How does a small helical protein grip a surface that offers so few large side chains? The site in question, on a DUF2190 family protein from Spongiibacteraceae, is a patch of strands and loops rich in glycine, with small nonpolar groups interspersed among acidic and polar ones. A binder must make up for the water it displaces from all of them.

The target, which may be one domain of the full protein: MKNYVQKGEAITVTAPADVVAGEGVLLGDGLFGVAVNGALTGAEVTIITEGVFELPADATVAAGDVVEWNTGELLPIDAGVRIGVAVTGHANGLAQVKIG

The starting design, a 78-residue minibinder: SREEEDARNLVKIARLFGEIMRLIARSGLSDGFQRSYRNLAQAQIDYLRNDPKATPAMVLALLKKVRAMVERQIARNQ

Predicted structure:
Amino acid sequence: MKNYVQKGEAITVTAPADVVAGEGVLLGDGLFGVAVNGALTGAEVTIITEGVFELPADATVAAGDVVEWNTGELLPIDAGVRIGVAVTGHANGLAQVKIG
Amino acid sequence: SREEEDARNLVKIARLFGEIMRLIARSGLSDGFQRSYRNLAQAQIDYLRNDPKATPAMVLALLKKVRAMVERQIARNQ
Repeated sequence: MKNYVQKGEAITVTAPADVVAGEGVLLGDGLFGVAVNGALTGAEVTIITEGVFELPADATVAAGDVVEWNTGELLPIDAGVRIGVAVTGHANGLAQVKIG
Repeated sequence: SREEEDARNLVKIARLFGEIMRLIARSGLSDGFQRSYRNLAQAQIDYLRNDPKATPAMVLALLKKVRAMVERQIARNQ
């Protein structure tokens, strides 16, 4: 198929800011993943766009919530972009989220 | 030389990694957060070891970001 590019589970993008390996990365309004590698701004980073990840979360996140990513943490969806669904609610500053 | 710069940066990486571990241990953050940040800092070391594109200068900058993330989380918890 001439217009197929890749499966999309792992995508290499240009880092929009300095990215540490394991950090959540949101590009624009719609592409979210967890970084496999570290990268300085402008370098390539590979993000995983599917799976369950443990990430920083606001205390209001409950299991089953549709969540957005804002300033380095998961929040229940409000005005932001849906990036996944909480598998666990907030516990000790973290929640597990299914993305993709 | 690049070799000399890399050696200096590896020394700085080792010192900063130790600093981050002490910061986490004394942080008062939950056990979950402490584990998460230790894992995040270790992941930068693993990146340096395993990825031929990783340089000591890059990893030093990324560990400085990890330190800032820990400091920010400590501030949020106060």

All structures and binding effects here come from computer modelling, and none is measured. Each candidate makes one change to the current lead. That is initially the starting design, which the model cannot place on the target with confidence.

What does Met58→Gln do in the binder's third helix? With no reliable pose, the methionine has no known partners.

Prediction: The candidate is disfavored by the calculation and is dropped. Glutamine offers a polar amide in place of a greasy thioether, but the pose remains uncertain, so contacts cannot explain the result.

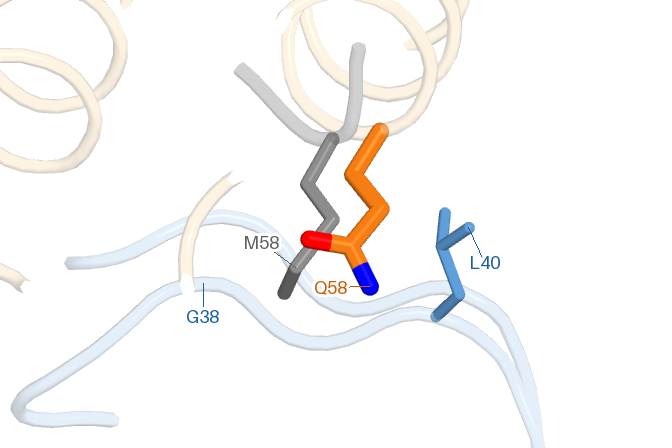
Met58→Gln near target Gly38 and Leu40, with the old side chain gray, the new one orange and target residues blue, as in all the close-ups. These views use one predicted model apiece and draw its polar contacts as dashes; the text goes by what most predictions agree on, which may be fewer bonds.

How does the binder respond to Leu40→Thr in its second helix? This leucine also has no established contacts.

Prediction: The calculation is essentially indifferent, and leucine stays. The smaller, partly polar threonine rests against target Val20, but that contact brings no clear advantage.

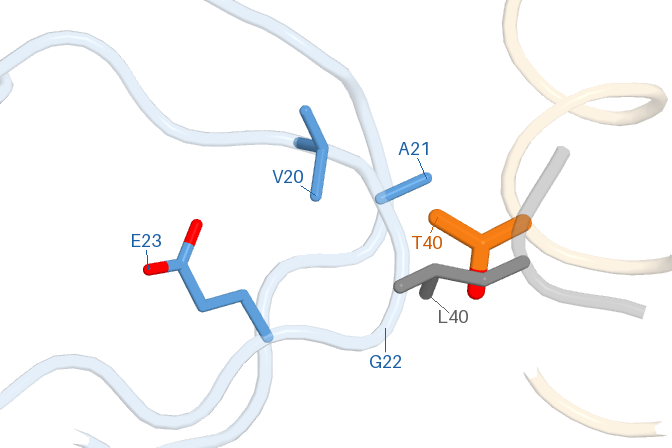
Leu40→Thr in the binder, with target Val20, Ala21, Gly22 and Glu23.

What follows from Lys65→Leu, which removes a positive charge from the third helix? The lysine's partners are undefined at this stage.

Prediction: The effect is negative, so lysine is kept. The candidate has no dependable pose either. Losing a cation might matter against an acidic site, but no contact here shows it.

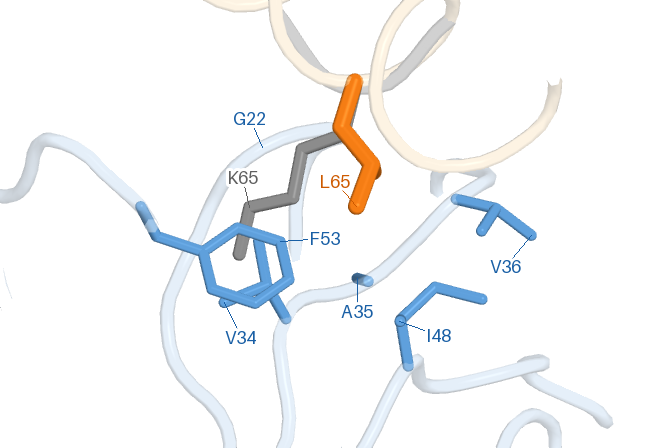
Lys65→Leu, with the old binder laid onto the new pose near target Gly22, Val34, Ala35, Val36, Ile48 and Phe53.

What about Arg76→Gln, near the end of the same helix? No contacts can yet be assigned to the arginine.

Prediction: This candidate comes out behind, and the starting design remains the current lead. Glutamine can form hydrogen bonds but not salt bridges, though without a settled pose the cause stays open.

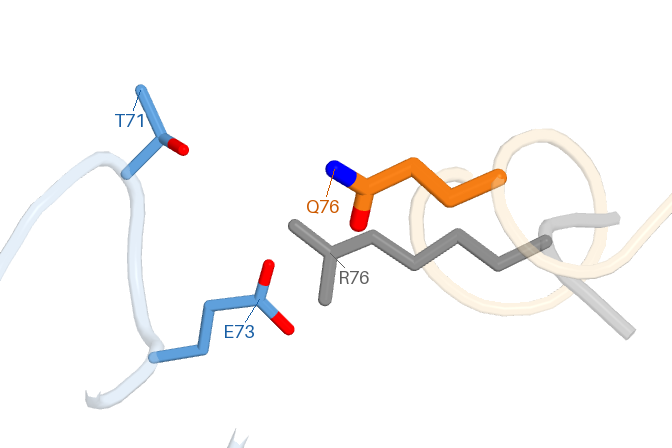
Arg76→Gln beside target Thr71 and Glu73.

What happens with Ser36→Tyr in the second helix? The small serine has no defined place on the target.

Prediction: The binder is far more likely to bind, by the model, and this candidate becomes the current lead. Tyr36 lies against target Leu55, Pro56 and Leu94. Its broad ring probably covers a nonpolar patch that serine is too short to reach, anchoring the binder in one orientation.

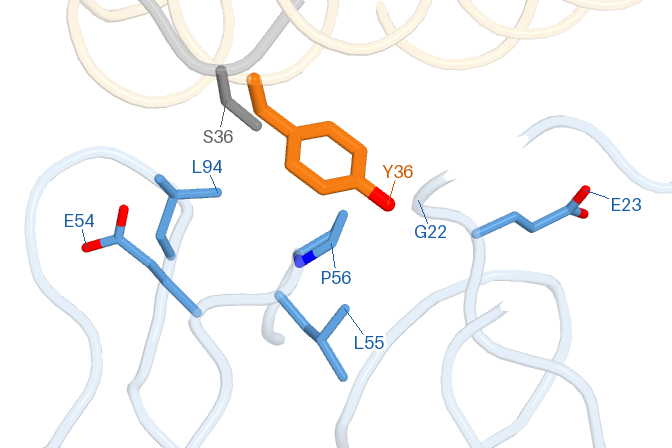
Ser36→Tyr among target Gly22, Glu23, Glu54, Leu55, Pro56 and Leu94.

How does Leu62→Ile fare in the third helix? In the current lead, the leucine nestles against target Val20, Gly38 and Leu40.

Prediction: The candidate is expected to bind more weakly and is set aside. Isoleucine still touches target Val20 and Gly38 but trades Leu40 for Ala39. The binder's Tyr47 also loses its packing and backbone hydrogen bond with target Gly38. Since the two side chains are isomers, shape is the likely cause: isoleucine branches closer to the backbone.

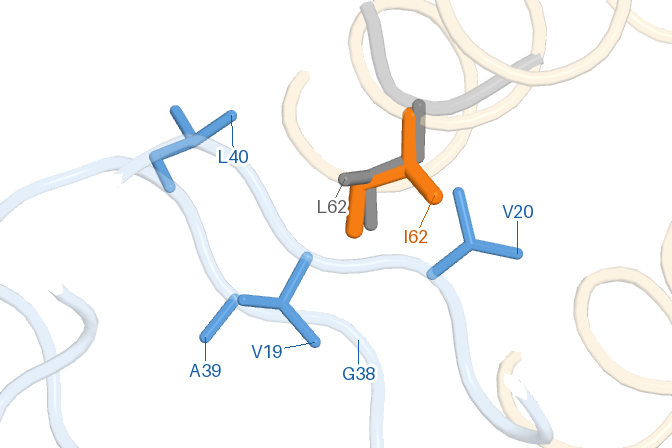
Leu62→Ile with target Val19, Val20, Gly38, Ala39 and Leu40.

And Leu62→Glu? This puts a carboxylate where the binder's leucine meets target Val20, Gly38 and Leu40.

Prediction: The effect is strongly negative, and leucine stays. The model can no longer place the binder reliably. A charge pressed against nonpolar groups would give up its water with nothing to pair with, which plausibly undoes the interface.

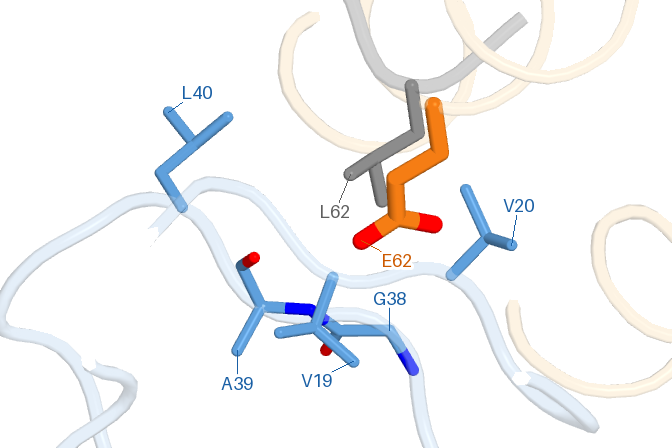
Leu62→Glu with target Val19, Val20, Gly38, Ala39 and Leu40.

What comes of Phe33→His in the second helix? The phenyl ring sits against target Pro56 and Gly93.

Prediction: The calculation favors this candidate by a wide margin, making it the current lead. His33 stays against target Gly93 and hydrogen bonds to its backbone. Elsewhere, the binder's Tyr36 gains a hydrogen bond to the backbone of target Gly22, and its Arg72 settles against target Thr71. The smaller ring may let the whole binder seat better, so the new bond at position 33 need not be the cause.

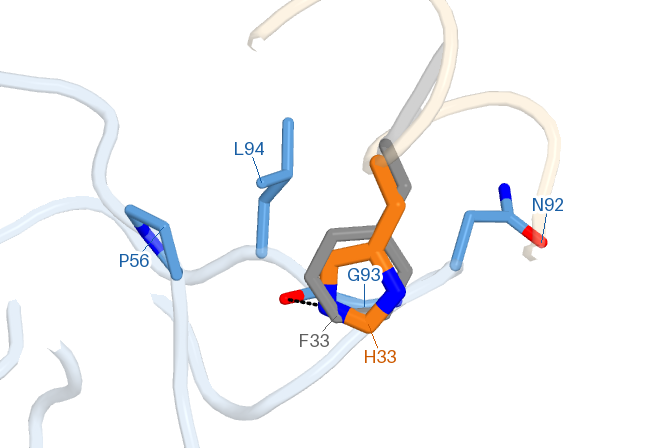
Phe33→His near target Pro56, Asn92, Gly93 and Leu94.

What is the effect of Tyr47→Phe, which removes a hydroxyl from the second helix? In the current lead, this tyrosine only grazes target Gly38.

Prediction: The candidate is expected to bind more tightly and takes over as the current lead. Phe47 packs against target Asn37 and Gly38. The binder's Ala43 and Gln44 gain contact with target Ala21, and its Lys53 forms a salt bridge with target Glu44, although Tyr36 gives up its bond to target Gly22. Without a hydroxyl to accommodate, the ring can probably lie closer to the surface.

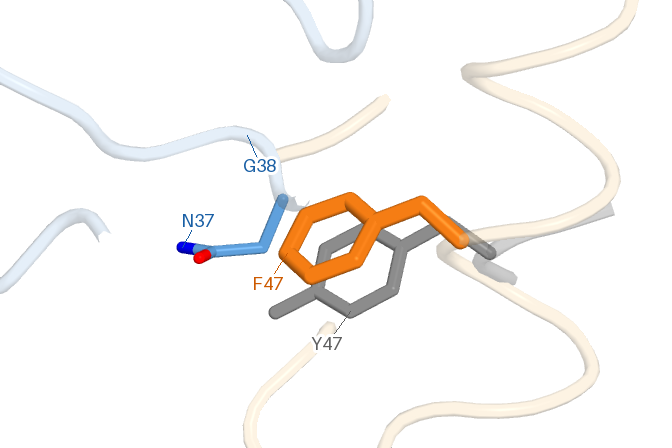
Tyr47→Phe beside target Asn37 and Gly38.

Where does His33→Leu take the design? The histidine touches target Gly93 and hydrogen bonds to its backbone, while its own backbone bonds to that of target Asn92.

Prediction: The two designs come out about level, and histidine is retained. Leucine keeps the backbone link to target Asn92 and packs against Pro56, Gly93 and Leu94. The bond to Gly93 disappears, as do the links from binder Gly32 to target Asn92 and from binder Lys53 to target Glu44. Added packing may offset these losses. Either way, the bond to Gly93 appears dispensable.

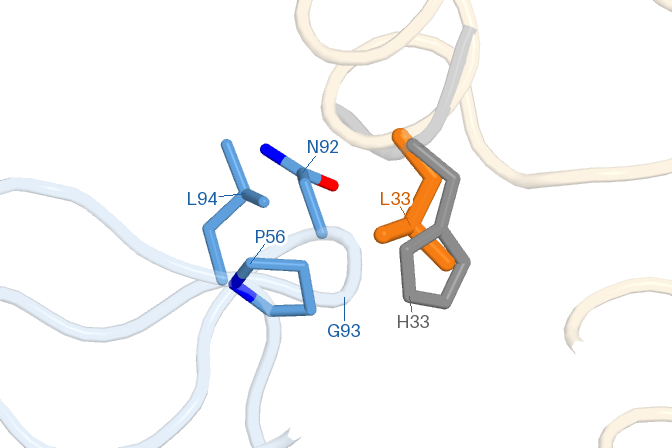
His33→Leu near target Pro56, Asn92, Gly93 and Leu94.

What does the model make of Met69→Phe in the third helix? The methionine lies across target Val20 and Glu23.

Prediction: There is little difference, so methionine stays. Phenylalanine touches the same residues, while the salt bridge from binder Lys65 to target Glu23 is lost. The position seems to accept either a flexible or an aromatic nonpolar group.

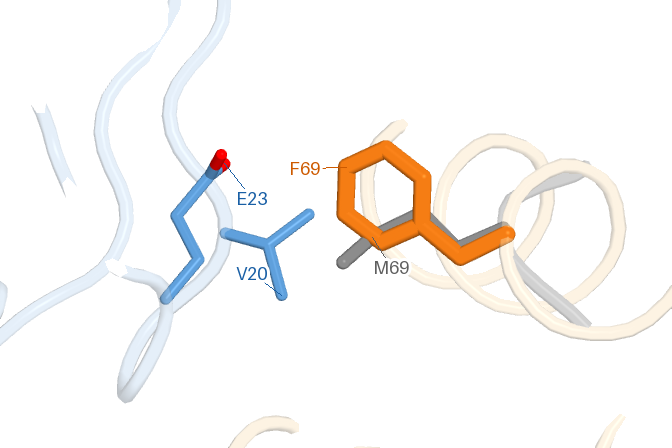
Met69→Phe against target Val20 and Glu23.

How does His33→Asn compare? It replaces the binder's ring, which touches and hydrogen bonds to target Gly93, with a compact amide.

Prediction: The effect is roughly neutral, and the current lead stands. Asparagine preserves both interactions with target Gly93, though the backbone link to Asn92 is absent. Histidine, leucine and asparagine differ in polarity yet fare alike, which suggests that being smaller than phenylalanine is what matters here.

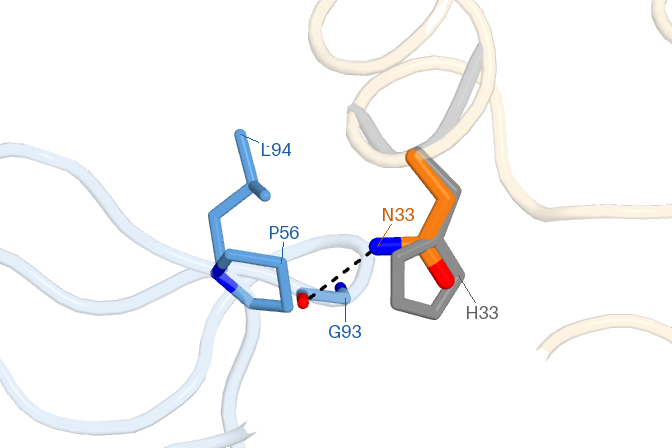
His33→Asn near target Pro56, Gly93 and Leu94.

What does Leu62→Glu do now that the binder carries His33 and Phe47? The leucine still contacts target Val20, Gly38 and Leu40.

Prediction: The candidate falls far behind and is discarded. Once more, no trustworthy pose emerges. The gains made elsewhere apparently cannot pay for a charge on this nonpolar patch.

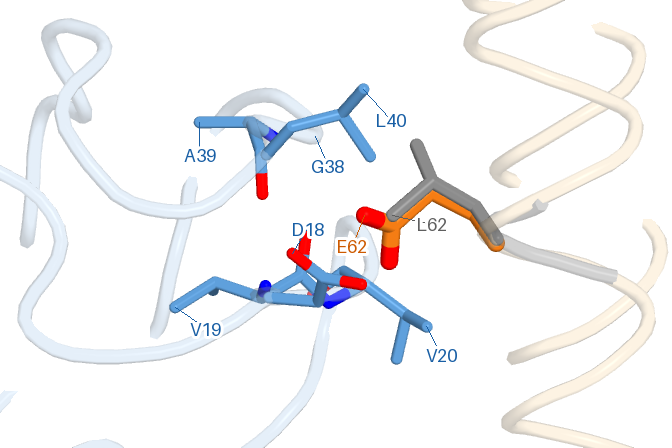
Leu62→Glu, with the variant laid onto the earlier design's pose near target Asp18, Val19, Val20, Gly38, Ala39 and Leu40.

What results from Arg35→His in the second helix? The arginine forms a salt bridge with target Glu54.

Prediction: Modelled binding is about the same, and arginine remains. Histidine makes no lasting contact with the target, and the bridge from binder Lys53 to target Glu44 also goes. These ion pairs may add little because water solvates the separated charges nearly as well.

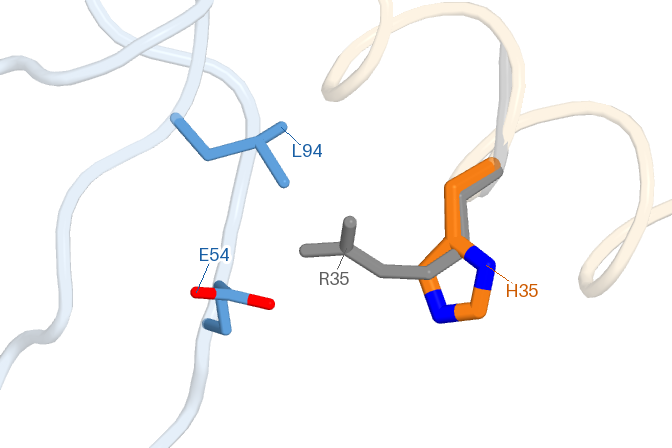
Arg35→His near target Glu54 and Leu94.

How does Arg72→Met play out in the third helix? The arginine leans on target Thr71 and hydrogen bonds to its backbone.

Prediction: Neither design is clearly favored, so the change is not adopted. Methionine keeps the packing on target Thr71 without the hydrogen bond, suggesting that this bond and the charge contribute little.

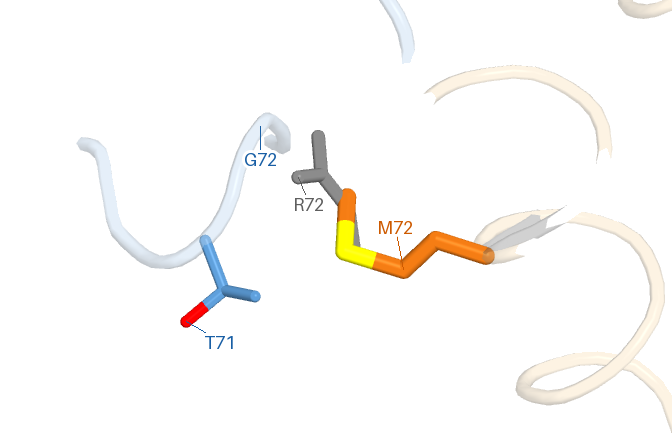
Arg72→Met beside target Thr71 and Gly72.

What happens with Leu62→Phe? A larger, aromatic side chain takes the binder leucine's place against target Val20, Gly38 and Leu40.

Prediction: The candidate is much less likely to bind, by the model, and leucine is kept. Phenylalanine retains those partners and adds target Ala39. However, the binder's Ala43 and Gln44 lose their packing on target Ala21, and Gln44 loses its hydrogen bond to that residue's backbone. The ring probably props the neighboring helix away from the surface. Along with the isoleucine result, this implies that nonpolar character is not enough without the matching shape.

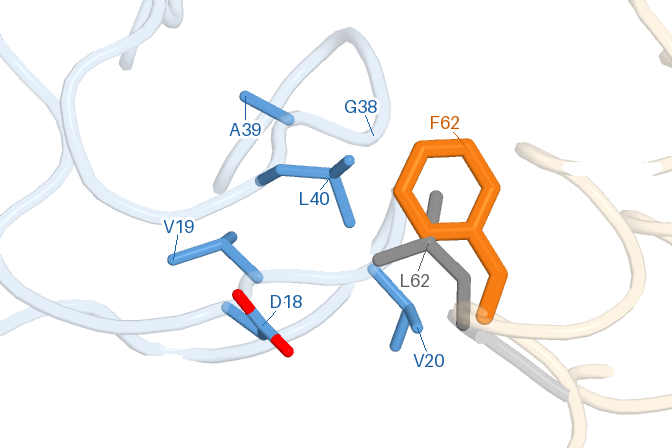
Leu62→Phe with target Asp18, Val19, Val20, Gly38, Ala39 and Leu40.

What does Arg22→Ala do in the binder's first helix? This arginine has no persistent contact with the target.

Prediction: The outcome is practically unchanged, and arginine stays. Alanine makes no steady contact either, as expected for a position away from the interface.

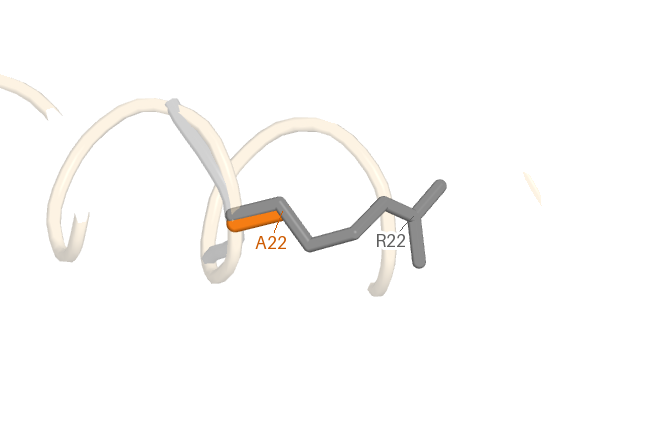
Arg22→Ala, with no target residue close enough to be drawn.

The best design overall carries Ser36→Tyr, Phe33→His and Tyr47→Phe. It comes out far ahead of the starting design in the prediction, and its modelled interface is confident.

Its sequence: SREEEDARNLVKIARLFGEIMRLIARSGLSDGHQRYYRNLAQAQIDFLRNDPKATPAMVLALLKKVRAMVERQIARNQ

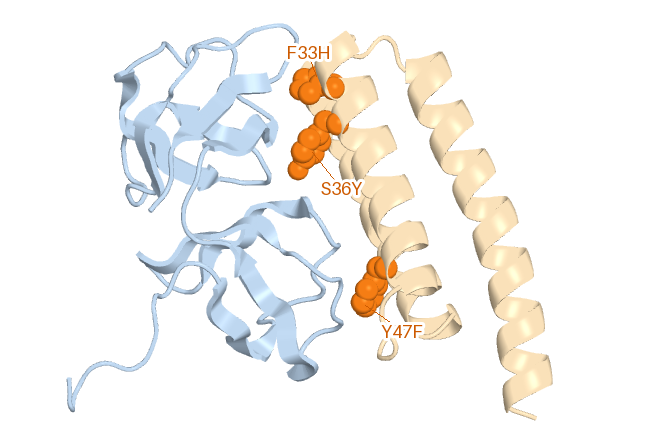
The final complex, with the target pale blue, the binder pale orange and the side chains that differ from the start shown as orange spheres.

For this target, the predictions favor closely fitted packing from the binder's second and third helices. They favor tyrosine at position 36, covering target Leu55, Pro56 and Leu94, and phenylalanine over tyrosine at 47, against target Asn37 and Gly38. At 62 they favor leucine, fitted to target Val20, Gly38 and Leu40. Position 33, beside target Gly93, does best with a moderately sized side chain, whether histidine, asparagine or leucine. Target Val20 and Ala21 also draw contacts from binder Leu40, Ala43, Gln44, Val66 and Met69, though most of these are not tested individually in the settled pose.

The charged contacts at binder positions 35 and 72 appear replaceable. Met58, Lys65 and Arg76 are worth retaining, with less certainty: in the final model they meet target Leu40, Glu23 and Glu73 respectively, but their replacements were disfavored before any pose was reliable. Above all, the predictions advise against phenylalanine at 33 and against a negative charge, a bulky ring or, less severely, a branch near the backbone at 62.